The target was a tRNA methyltransferase from a Nitrospinota bacterium, possibly a single domain of it.

Target sequence: MEPDKTLDLLGEICPMTWVRTKLALEEMKPGEVLEVWLDEGEPSESVPISAQAERIQHVSSRPGEKGGVAVLLQKPKSDLP

Starting antibody Fv, numbered sequentially along each chain: VH: EVQLVQSGAEVKKPGESLKISCKGSGYDIRYDWIGWVRQMPGEGLEWLGIIDPYVSFTKYSPSFQGQVTISVDKSINTAYLHWSSLKASDTAMYFCARHNNLIKTKRKKIGETDPWGQGTLVTVSS VL: EIQMTQSPSTLSASVGDRVTITCRASQSVGYRVAWYQQKPGKAPKLLIYKASNLASGVPSRFSASGSGTEFTLTISGLQPDDFATYYCQQSYGGSWAFGQGTKVEIK

Folding the sequences together gives this model.
């Protein structure tokens, strides 16, 4: 799945990782995919949890090409009038 | 154009208060961190602190903790650096700067820019 | 607090030279390092972001590399416009720190 946007949050700490992720999602269209680069551990674990609590789908987590974890999140598809 | 536009130069006396501004133009400042940087005459760059404008979270350099206040007014897209009581040693050039976390977007290539304000010269003398 | 140690402090060079400036972080900052050029009376100008990415509008003679604790900026084929002061900056963990600066002067 090709992301529509990629954020680099390596070296950032909670809750700022979620704050930045949430702001990026707010500017995205329904169904779009955000890739977020996060440190291993708490950031890469808590961001997907926070996203799912706000109905954002956690698509996958994979090893990041620059370290850490690449987390894919998908904004809900809400194209109904 | 994404820009940070700072308020004009200030000449003040010790003990006076001062608030200088950094206004975002061409983008909403909520989406990126804003940092403040001091440059004393003939010297290098010193970080004062950073603010997340969305939640008003601030982090200060230990060297400047308690000496300045960083704030934001989101309704006018503006960040501030504030002294309650200026000292002669506060004479310096002050910059605001943005850091962007966006690496790429599928729809168009946005060249990475982390604009700096043009600087505000603050002179504090008796 | 993470410290950035930049070297050299001053560098004398001629047009056409290859110059290299280094920064060392006191602890790992991953790749969260930027490089700036500053001329007297002007704001710093971004050259390199995220350790190795050339900023928009910056000539290809500028390049940079590094990760973790060691970072370099290289200018290949120095031009008259390149005589300026250069700074590295780390931005890991929500704090910033600048190197002391490197003044590149005409030999």
């Amino acid at each position: 799945m090709e992301p529509d946007k990629t954020l680099d949050l390596l070296g950032e700490i909670c809750p700022m990782t979620w704050v930045r992720t949430k702001l990026a999602l707010e500017e995205m269209k329904p169904g779009e995919v955000l890739e977020v680069w996060l440190d291993e551990g708490e950031p890469s674990e808590s961001v997907p949890i926070s996203a799912q609590a706000e109905r954002i789908q956690h698509v996958s987590s994979r090893p990041g090409e620059k370290g850490g974890v690449a987390v894919l999140l998908q904004k809900p598809k809400s194209d109904l009038p | 154009e994404v820009q940070l536009v700072q308020s004009g130069a200030e000449v003040k006396k010790p003990g006076e208060s001062l608030k200088i501004s950094c206004k975002g133009s061409g983008y909403d400042i909520r989406y990126d961190w804003i940092g403040w940087v001091r440059q004393m005459p003939g010297e290098g760059l010193e970080w004062l602190g950073i603010i997340d404008p969305y939640v008003s979270f601030t982090k200060y350099s230990p060297s400047f903790q308690g000496q300045v206040t960083i704030s934001v007014d989101k309704s006018i897209n503006t960040a501030y650096l504030h002294w309650s009581s200026l000292k002669a040693s506060d004479t310096a050039m002050y910059f605001c700067a943005r850091h962007n976390n966006l690496i790429k977007t599928k729809r168009k290539k946005i060249g990475e820019t982390d604009p700096w304000g043009q600087g505000t010269l603050v002179t504090v003398s008796s | 607090e993470i410290q950035m140690t930049q070297s050299p402090s001053t560098l004398s060079a001629s047009v056409g030279d290859r110059v290299t400036i280094t920064c060392r972080a006191s602890q790992s900052v991953g790749y969260r390092v930027a490089w700036y050029q500053q001329k007297p009376g002007k704001a710093p100008k971004l050259l390199i972001y995220k350790a190795s990415n050339l900023a928009s509008g910056v000539p290809s003679r500028f390049s940079a590399s590094g990760s973790g604790t060691e970072f370099t900026l290289t200018i290949s084929g120095l031009q008259p416009d390149d005589f300026a002061t250069y700074y590295c900056q780390q931005s890991y963990g929500g704090s910033w720190a600048f190197g002391q600066g490197t003044k590149v002067e005409i030999k």

All structures and outcomes described here were computed predictions, and no affinity was measured.

The first trial made heavy R30Y + light G93P. Heavy R30, in CDR-H1, had hydrogen-bonded through its backbone to target R20, and light G93, in CDR-L3, had shared a backbone hydrogen bond with target G11. The variant ranked far lower than the starting design and could not be placed reliably on the target. Proline lacks an amide hydrogen and restricts the backbone, so it may have disrupted the pairing with target G11, although the two changes were not separated.

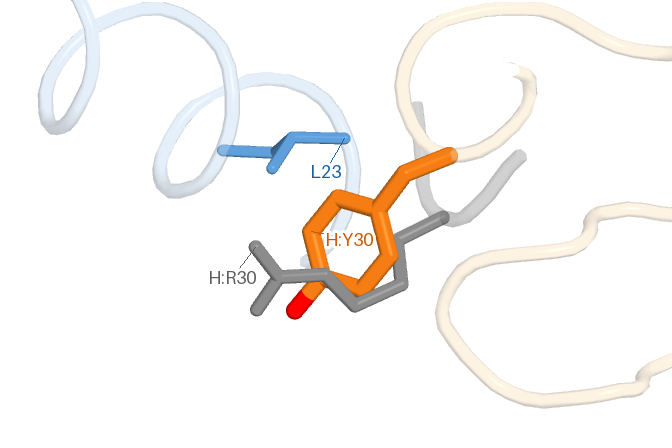
Heavy R30Y beside target L23, with the old side chain in gray, the new one in orange and the target in blue. Here and below, any dashes link polar atoms that lie close in one sampled model; the text follows the consensus of the predictions, so the two can differ.

Trial 2 combined heavy Y54F + F57Y + L102D. In CDR-H2, heavy Y54 had rested against target V19 and L23, and heavy F57 against target M16, while heavy L102 in CDR-H3 had touched target K5. This design was predicted to bind far worse, and its binding mode was uncertain. Moving hydroxyls around a hydrophobic helical surface could have been responsible, as could replacing a leucine with a charged residue.

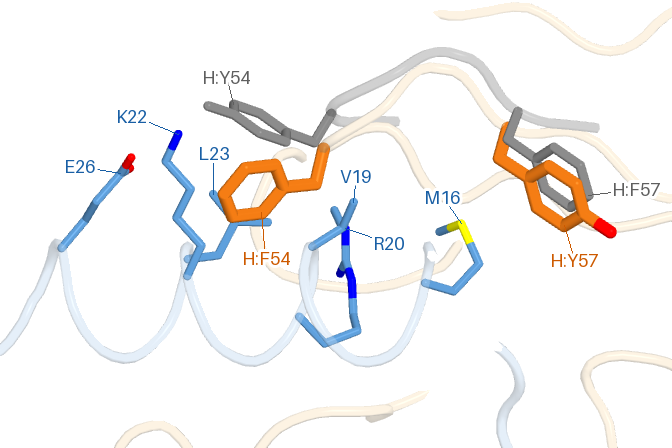
Heavy Y54F + F57Y, laid onto the earlier design's pose, with target M16, V19, L23 and E26.

Trial 3 introduced heavy Y31F + D32E + L102R. Heavy Y31 had lain against target L23 and E27, hydrogen-bonding to the latter and, through its backbone, to target R20. Heavy D32 had only grazed target R20, and heavy L102 had met target K5. The combination underperformed in silico and gave no dependable structure. Phenylalanine cannot supply tyrosine's hydroxyl bond to a glutamate, which is one possible cause among the three changes.

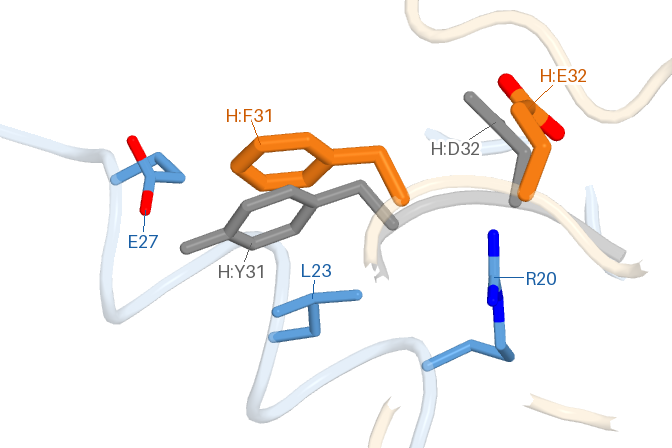
Heavy Y31F + D32E near target R20, L23 and E27.

Trial 4 made heavy E112Y + light Y31T. Heavy E112, in CDR-H3, had made no consistent contact, whereas light Y31, in CDR-L1, had hydrogen-bonded to target D8 and also touched target L10, W37 and K66. The ranking was essentially unchanged, and the starting design was kept. The threonine no longer engaged the target, but heavy Y112 formed a hydrogen bond to target D8. Elsewhere, heavy Y54 gained a bond to target E26 and light Y92 lost one to target D39. These gains and losses may have balanced, or each may have mattered little.

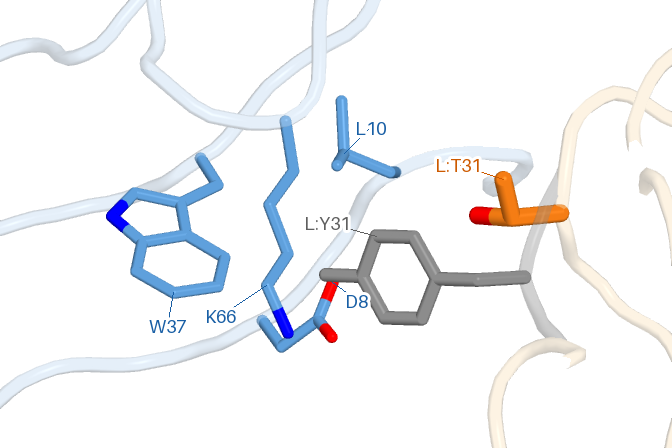
Light Y31T with target D8, L10, W37 and K66.

Trial 5 tested heavy D32S alone, at the CDR-H1 position on the fringe of target R20. It was predicted to be harmless but brought no gain and was not kept. Serine remained just as marginal, and heavy I103 picked up a contact with target K5. The aspartate's charge apparently contributed little, despite the nearby arginine.

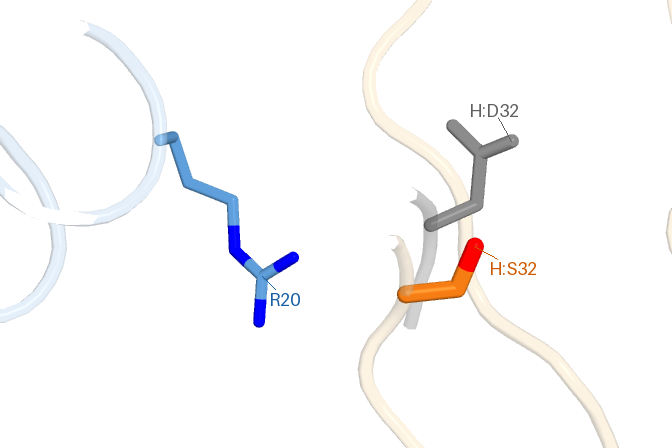
Heavy D32S beside target R20.

Trial 6 made heavy N101D + light Y31L. Heavy N101, in CDR-H3, had paired its backbone with that of target D8 and touched target L9, and light Y31 had covered target D8, L10, W37 and K66. The variant ranked level with the running best and did not replace it. Heavy D101 formed a salt bridge with target R20, but lost the backbone bond and sat near the negative charge of target E12. Light L31 reached only target K66. The new attraction was plausibly offset by repulsion and lost contacts.

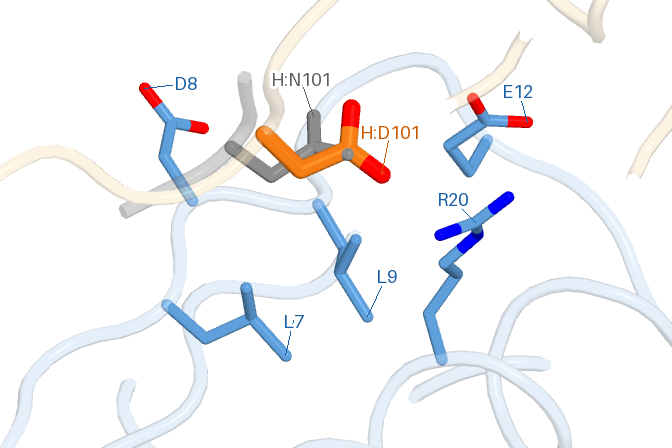
Heavy N101D among target L7, D8, L9, E12 and R20.

Trial 7 combined heavy Y54G + heavy T105M + light G94A. Heavy Y54 had covered target V19 and L23, while heavy T105 had merely brushed target D4 and K5, and light G94 target G11 and E12. The design ranked far worse, with no trustworthy model of the complex. Removing an aromatic ring from the hydrophobic helix face was a likely cost, though either of the enlarged side chains could also have interfered.

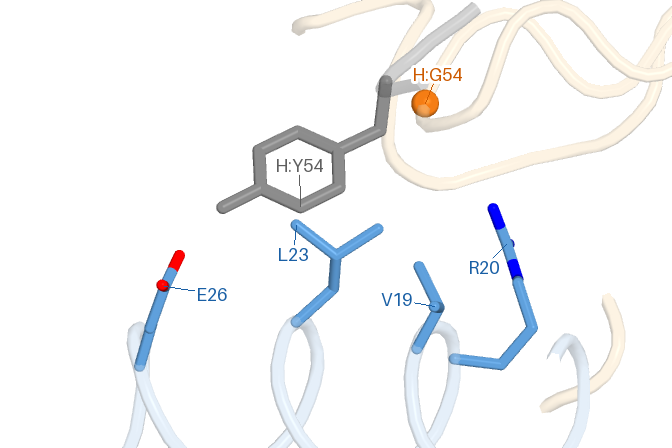
Heavy Y54G with target V19, R20, L23 and E26.

Trial 8 made heavy K104F in CDR-H3, where the lysine had contributed only a backbone hydrogen bond with target T6. The change was predicted to be helpful, and the variant became the running best. Phenylalanine kept that bond and laid its ring against target T6 and W37. Heavy L102 also gained a backbone bond with target D8, while light K50 lost some contact with that residue. The ring probably added nonpolar contact at a position already held by its backbone.

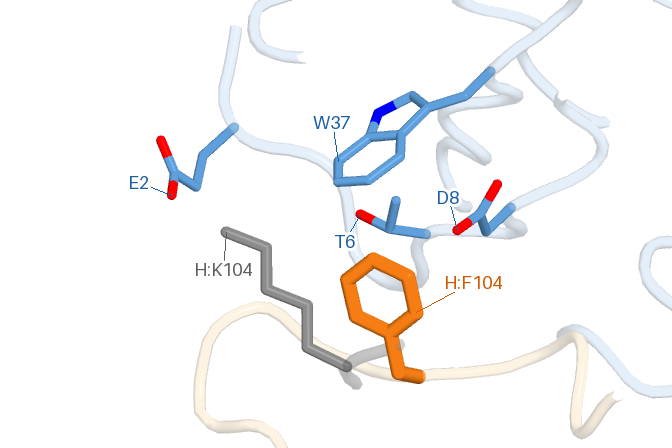
Heavy K104F with target E2, T6, D8 and W37.

Trial 9 added heavy R30W + F57L to that design. Heavy R30 had made a backbone bond to target R20, and heavy F57 had leaned on target M16. The pair ranked lower and was dropped. Tryptophan made only glancing contact with target R20, while leucine still met target M16. Either the lost hydrogen bond or the smaller surface offered to the methionine could account for the decline.

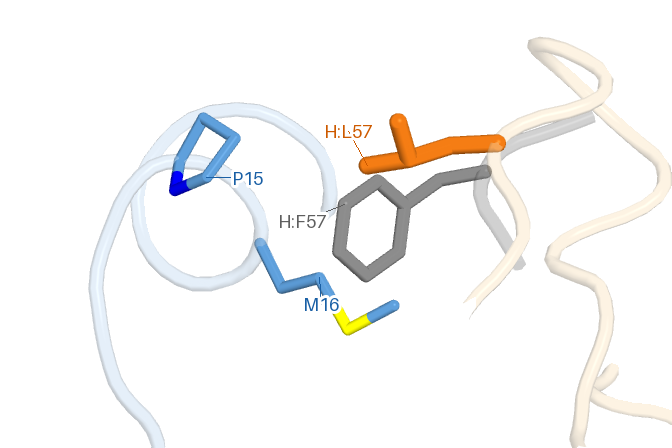
Heavy F57L beside target P15 and M16.

Trial 10 made heavy F104S + light R32Y. Heavy F104 had contacted target T6 and W37. Light R32, in CDR-L1, had formed a salt bridge with target E12 and a hydrogen bond to the backbone of target L10. Predicted binding was far worse, and the new contacts could not be assigned. The pair removed both an aromatic contact and a positive charge facing an acidic loop, and either loss may have dominated.

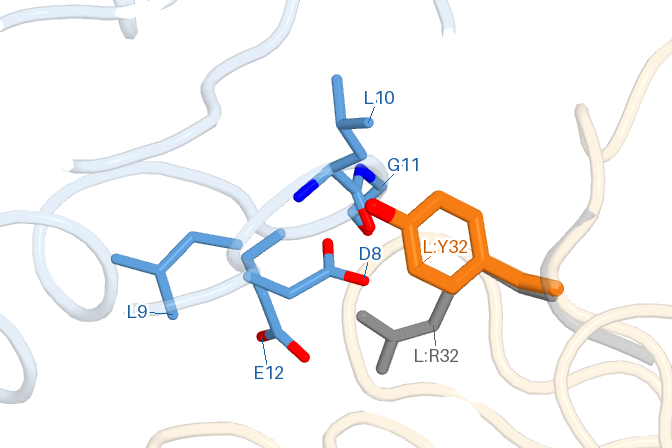
Light R32Y, laid onto the earlier design's pose, with target residues D8 through E12.

Trial 11 introduced heavy Y31I + L102S + F104Y. Heavy Y31 had engaged target R20, L23 and E27, heavy L102 the backbone of target D8, and heavy F104 target T6 and W37. The variant underperformed by a wide margin in silico, and its orientation was unresolved. Isoleucine lacks the ring and hydroxyl that had met the helix, making it a reasonable suspect, but the trial did not show whether the other changes were tolerated.

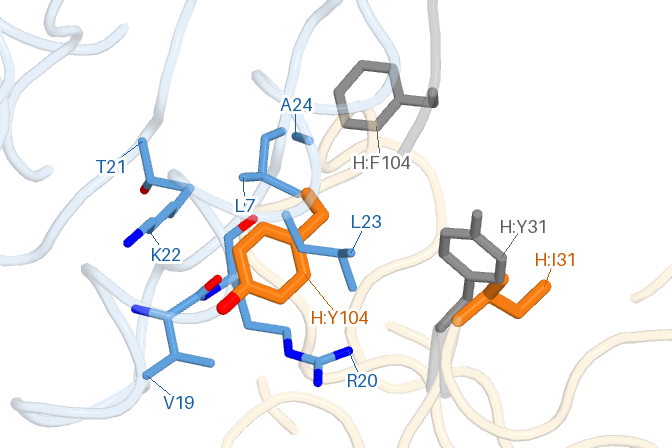
Heavy Y31I + F104Y, laid onto the earlier design's pose, with target L7 and V19 through A24.

Trial 12 tested light Y31V alone, replacing a tyrosine that had hydrogen-bonded to target D8 and touched target L10 and K66. It ranked far lower and yielded no reliable complex. The lost contacts did not readily explain this, because threonine and leucine had been tolerated here in other combinations.

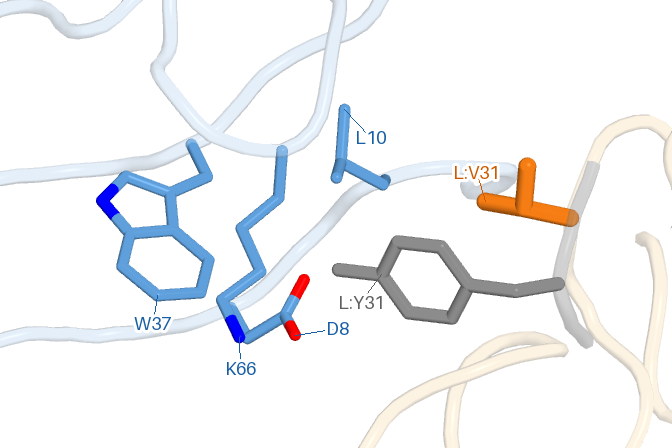
Light Y31V with target D8, L10, W37 and K66.

Trial 13 made heavy W33Y + D52E, in CDR-H1 and CDR-H2. Both old residues had touched target M16, and heavy D52 had also formed a salt bridge with target R20. The variant outperformed the running best in silico, so both changes were carried forward with heavy K104F. Heavy Y33 now lay against target E12 and R20 and hydrogen-bonded to the glutamate, as did heavy N101. Heavy E52 preserved the aspartate's contacts. A hydroxyl and a longer acidic side chain may have fitted this charged patch better, but neither change could be credited alone.

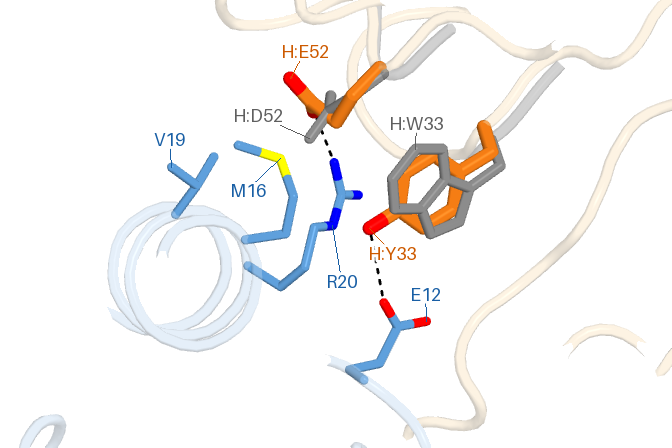
Heavy W33Y + D52E with target E12, M16, V19 and R20.

Trial 14 combined heavy R30K + D32S + N101D. In the running best, heavy R30 and D32 had only skimmed the helix around target R20, while heavy N101 had touched target L9 and hydrogen-bonded to target E12 and R20. This design ranked higher and became the running best. Heavy K30 and S32 stayed peripheral. Heavy D101 contacted target L7 and formed a salt bridge with target R20, despite the nearby charge of target E12, and heavy K106 gained a salt bridge with target E2. The added charge pairs may explain the gain. However, heavy D32S and N101D had each appeared in a neutral trial, so any benefit from them probably depended on the surrounding sequence.

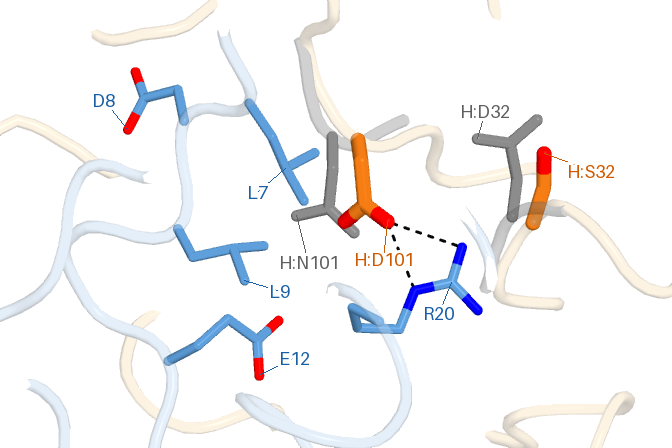
Heavy D32S + N101D with target L7, D8, L9, E12 and R20.

Trial 15 made light Y31T by itself, where the tyrosine still contacted target D8, L10 and K66. The change was predicted to be harmless, without improving on the running best. Threonine made no lasting contact, and the salt bridge from heavy K106 to target E2 disappeared, as did the close approach of heavy D101 to target E12. The tyrosine's contacts therefore seemed dispensable, leaving the result for the similarly shaped valine unexplained.

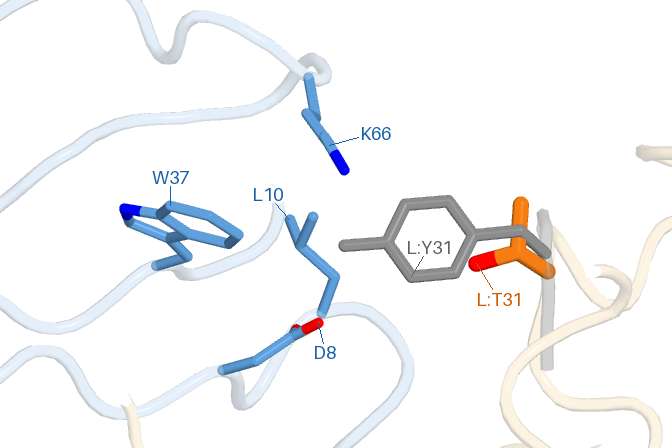
Light Y31T near target D8, L10, W37 and K66.

Trial 16 made light Y31R, replacing the same tyrosine against target D8, L10 and K66. The variant ranked about the same, and the running best was retained. Arginine approached the like charge of target K66, and the links from light Y92 to target D39 and from heavy K106 to target E2 were lost. These contacts did not explain the tolerance, although long, flexible side chains may be able to ease such repulsion.

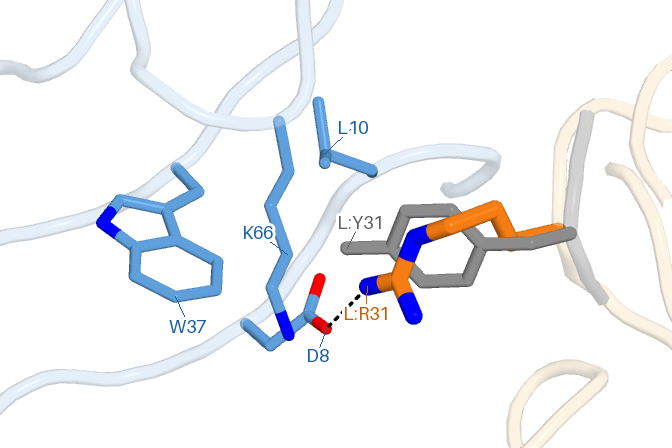
Light Y31R with target D8, L10, W37 and K66.

Trial 17 combined heavy Y31N + heavy E52R + light Y92I. Heavy Y31 had engaged target R20, L23 and E27. Heavy E52 had touched target M16 and V19 and paired with the charge of target R20, while light Y92 had met target G11 and hydrogen-bonded to target D39. Together the changes were predicted to be very harmful, and no credible arrangement emerged. An arginine facing target R20 would be expected to turn attraction into repulsion, though the removal of two tyrosines may also have contributed.

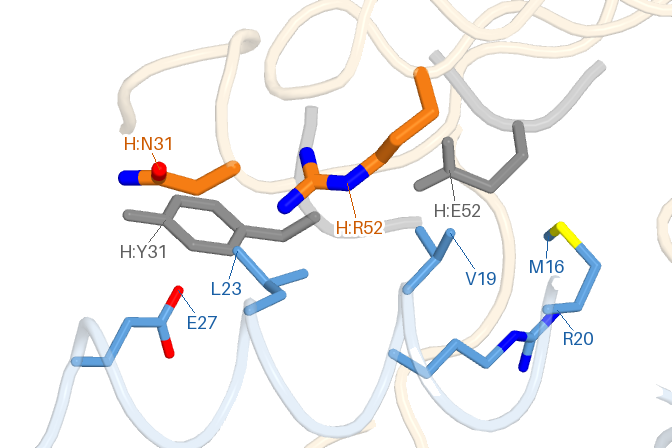
Heavy Y31N + E52R with target M16, V19, R20, L23 and E27.

Trial 18 made heavy F104K, restoring lysine where phenylalanine had rested on target T6 and W37. The reversion ranked worse and was not kept. The backbone bond to target T6 survived, but the ring's contacts were gone, along with those from heavy I103 to target K5 and the heavy K106 salt bridge to target E2. Phenylalanine had thus ranked above lysine in two backgrounds, supporting the inference that its side-chain contact mattered.

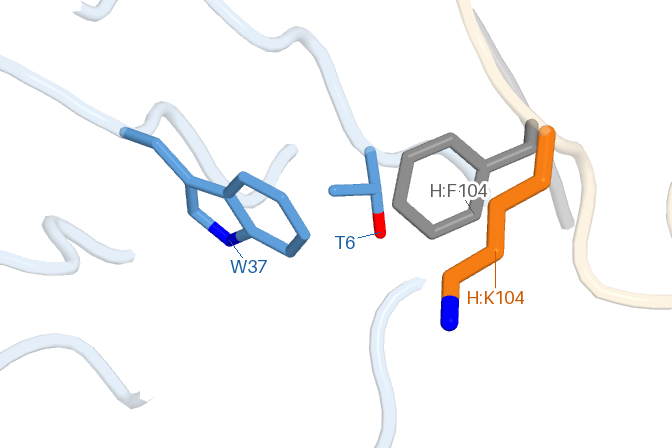
Heavy F104K beside target T6 and W37.

The best design overall came from trial 14 and carried heavy R30K + D32S + W33Y + D52E + N101D + K104F, with the light chain unchanged. It ranked far higher than the starting design, and its interface was predicted with moderate confidence.

Final sequence: VH: EVQLVQSGAEVKKPGESLKISCKGSGYDIKYSYIGWVRQMPGEGLEWLGIIEPYVSFTKYSPSFQGQVTISVDKSINTAYLHWSSLKASDTAMYFCARHNDLIFTKRKKIGETDPWGQGTLVTVSS VL: EIQMTQSPSTLSASVGDRVTITCRASQSVGYRVAWYQQKPGKAPKLLIYKASNLASGVPSRFSASGSGTEFTLTISGLQPDDFATYYCQQSYGGSWAFGQGTKVEIK

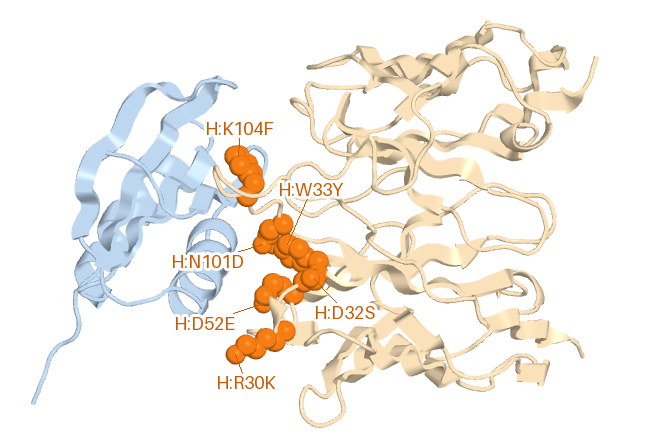
The whole final complex, with the target in pale blue, the binder in pale orange and the side chains that differ from the start as orange spheres.

Against this target, the predictions favored a CDR-H3 that paired its backbone with the strand at target T6 and D8 and placed phenylalanine at heavy 104 against target T6 and W37, the only gain isolated by a single change. Around target R20 they favored acidic side chains at heavy 52 and 101, with a tyrosine at heavy 33 reaching target E12, although these gains came in combinations. The helix face at target M16, V19 and L23 was best met by the aromatic heavy Y31, Y54 and F57, with the tyrosines also bonding to target E27 and E26. The acidic stretch from target D8 to E12 was matched by the positive light R32 and K50 and by the backbone of light G93.

The predictions left room for serine or aspartate at heavy 32 and for several side chains at light 31, though valine there ranked far lower. They disfavored lysine at heavy 104, as well as combinations that altered the aromatics at heavy 31, 54 or 57, reversed the charge at heavy 52, removed the arginine at light 32 or put proline at light 93.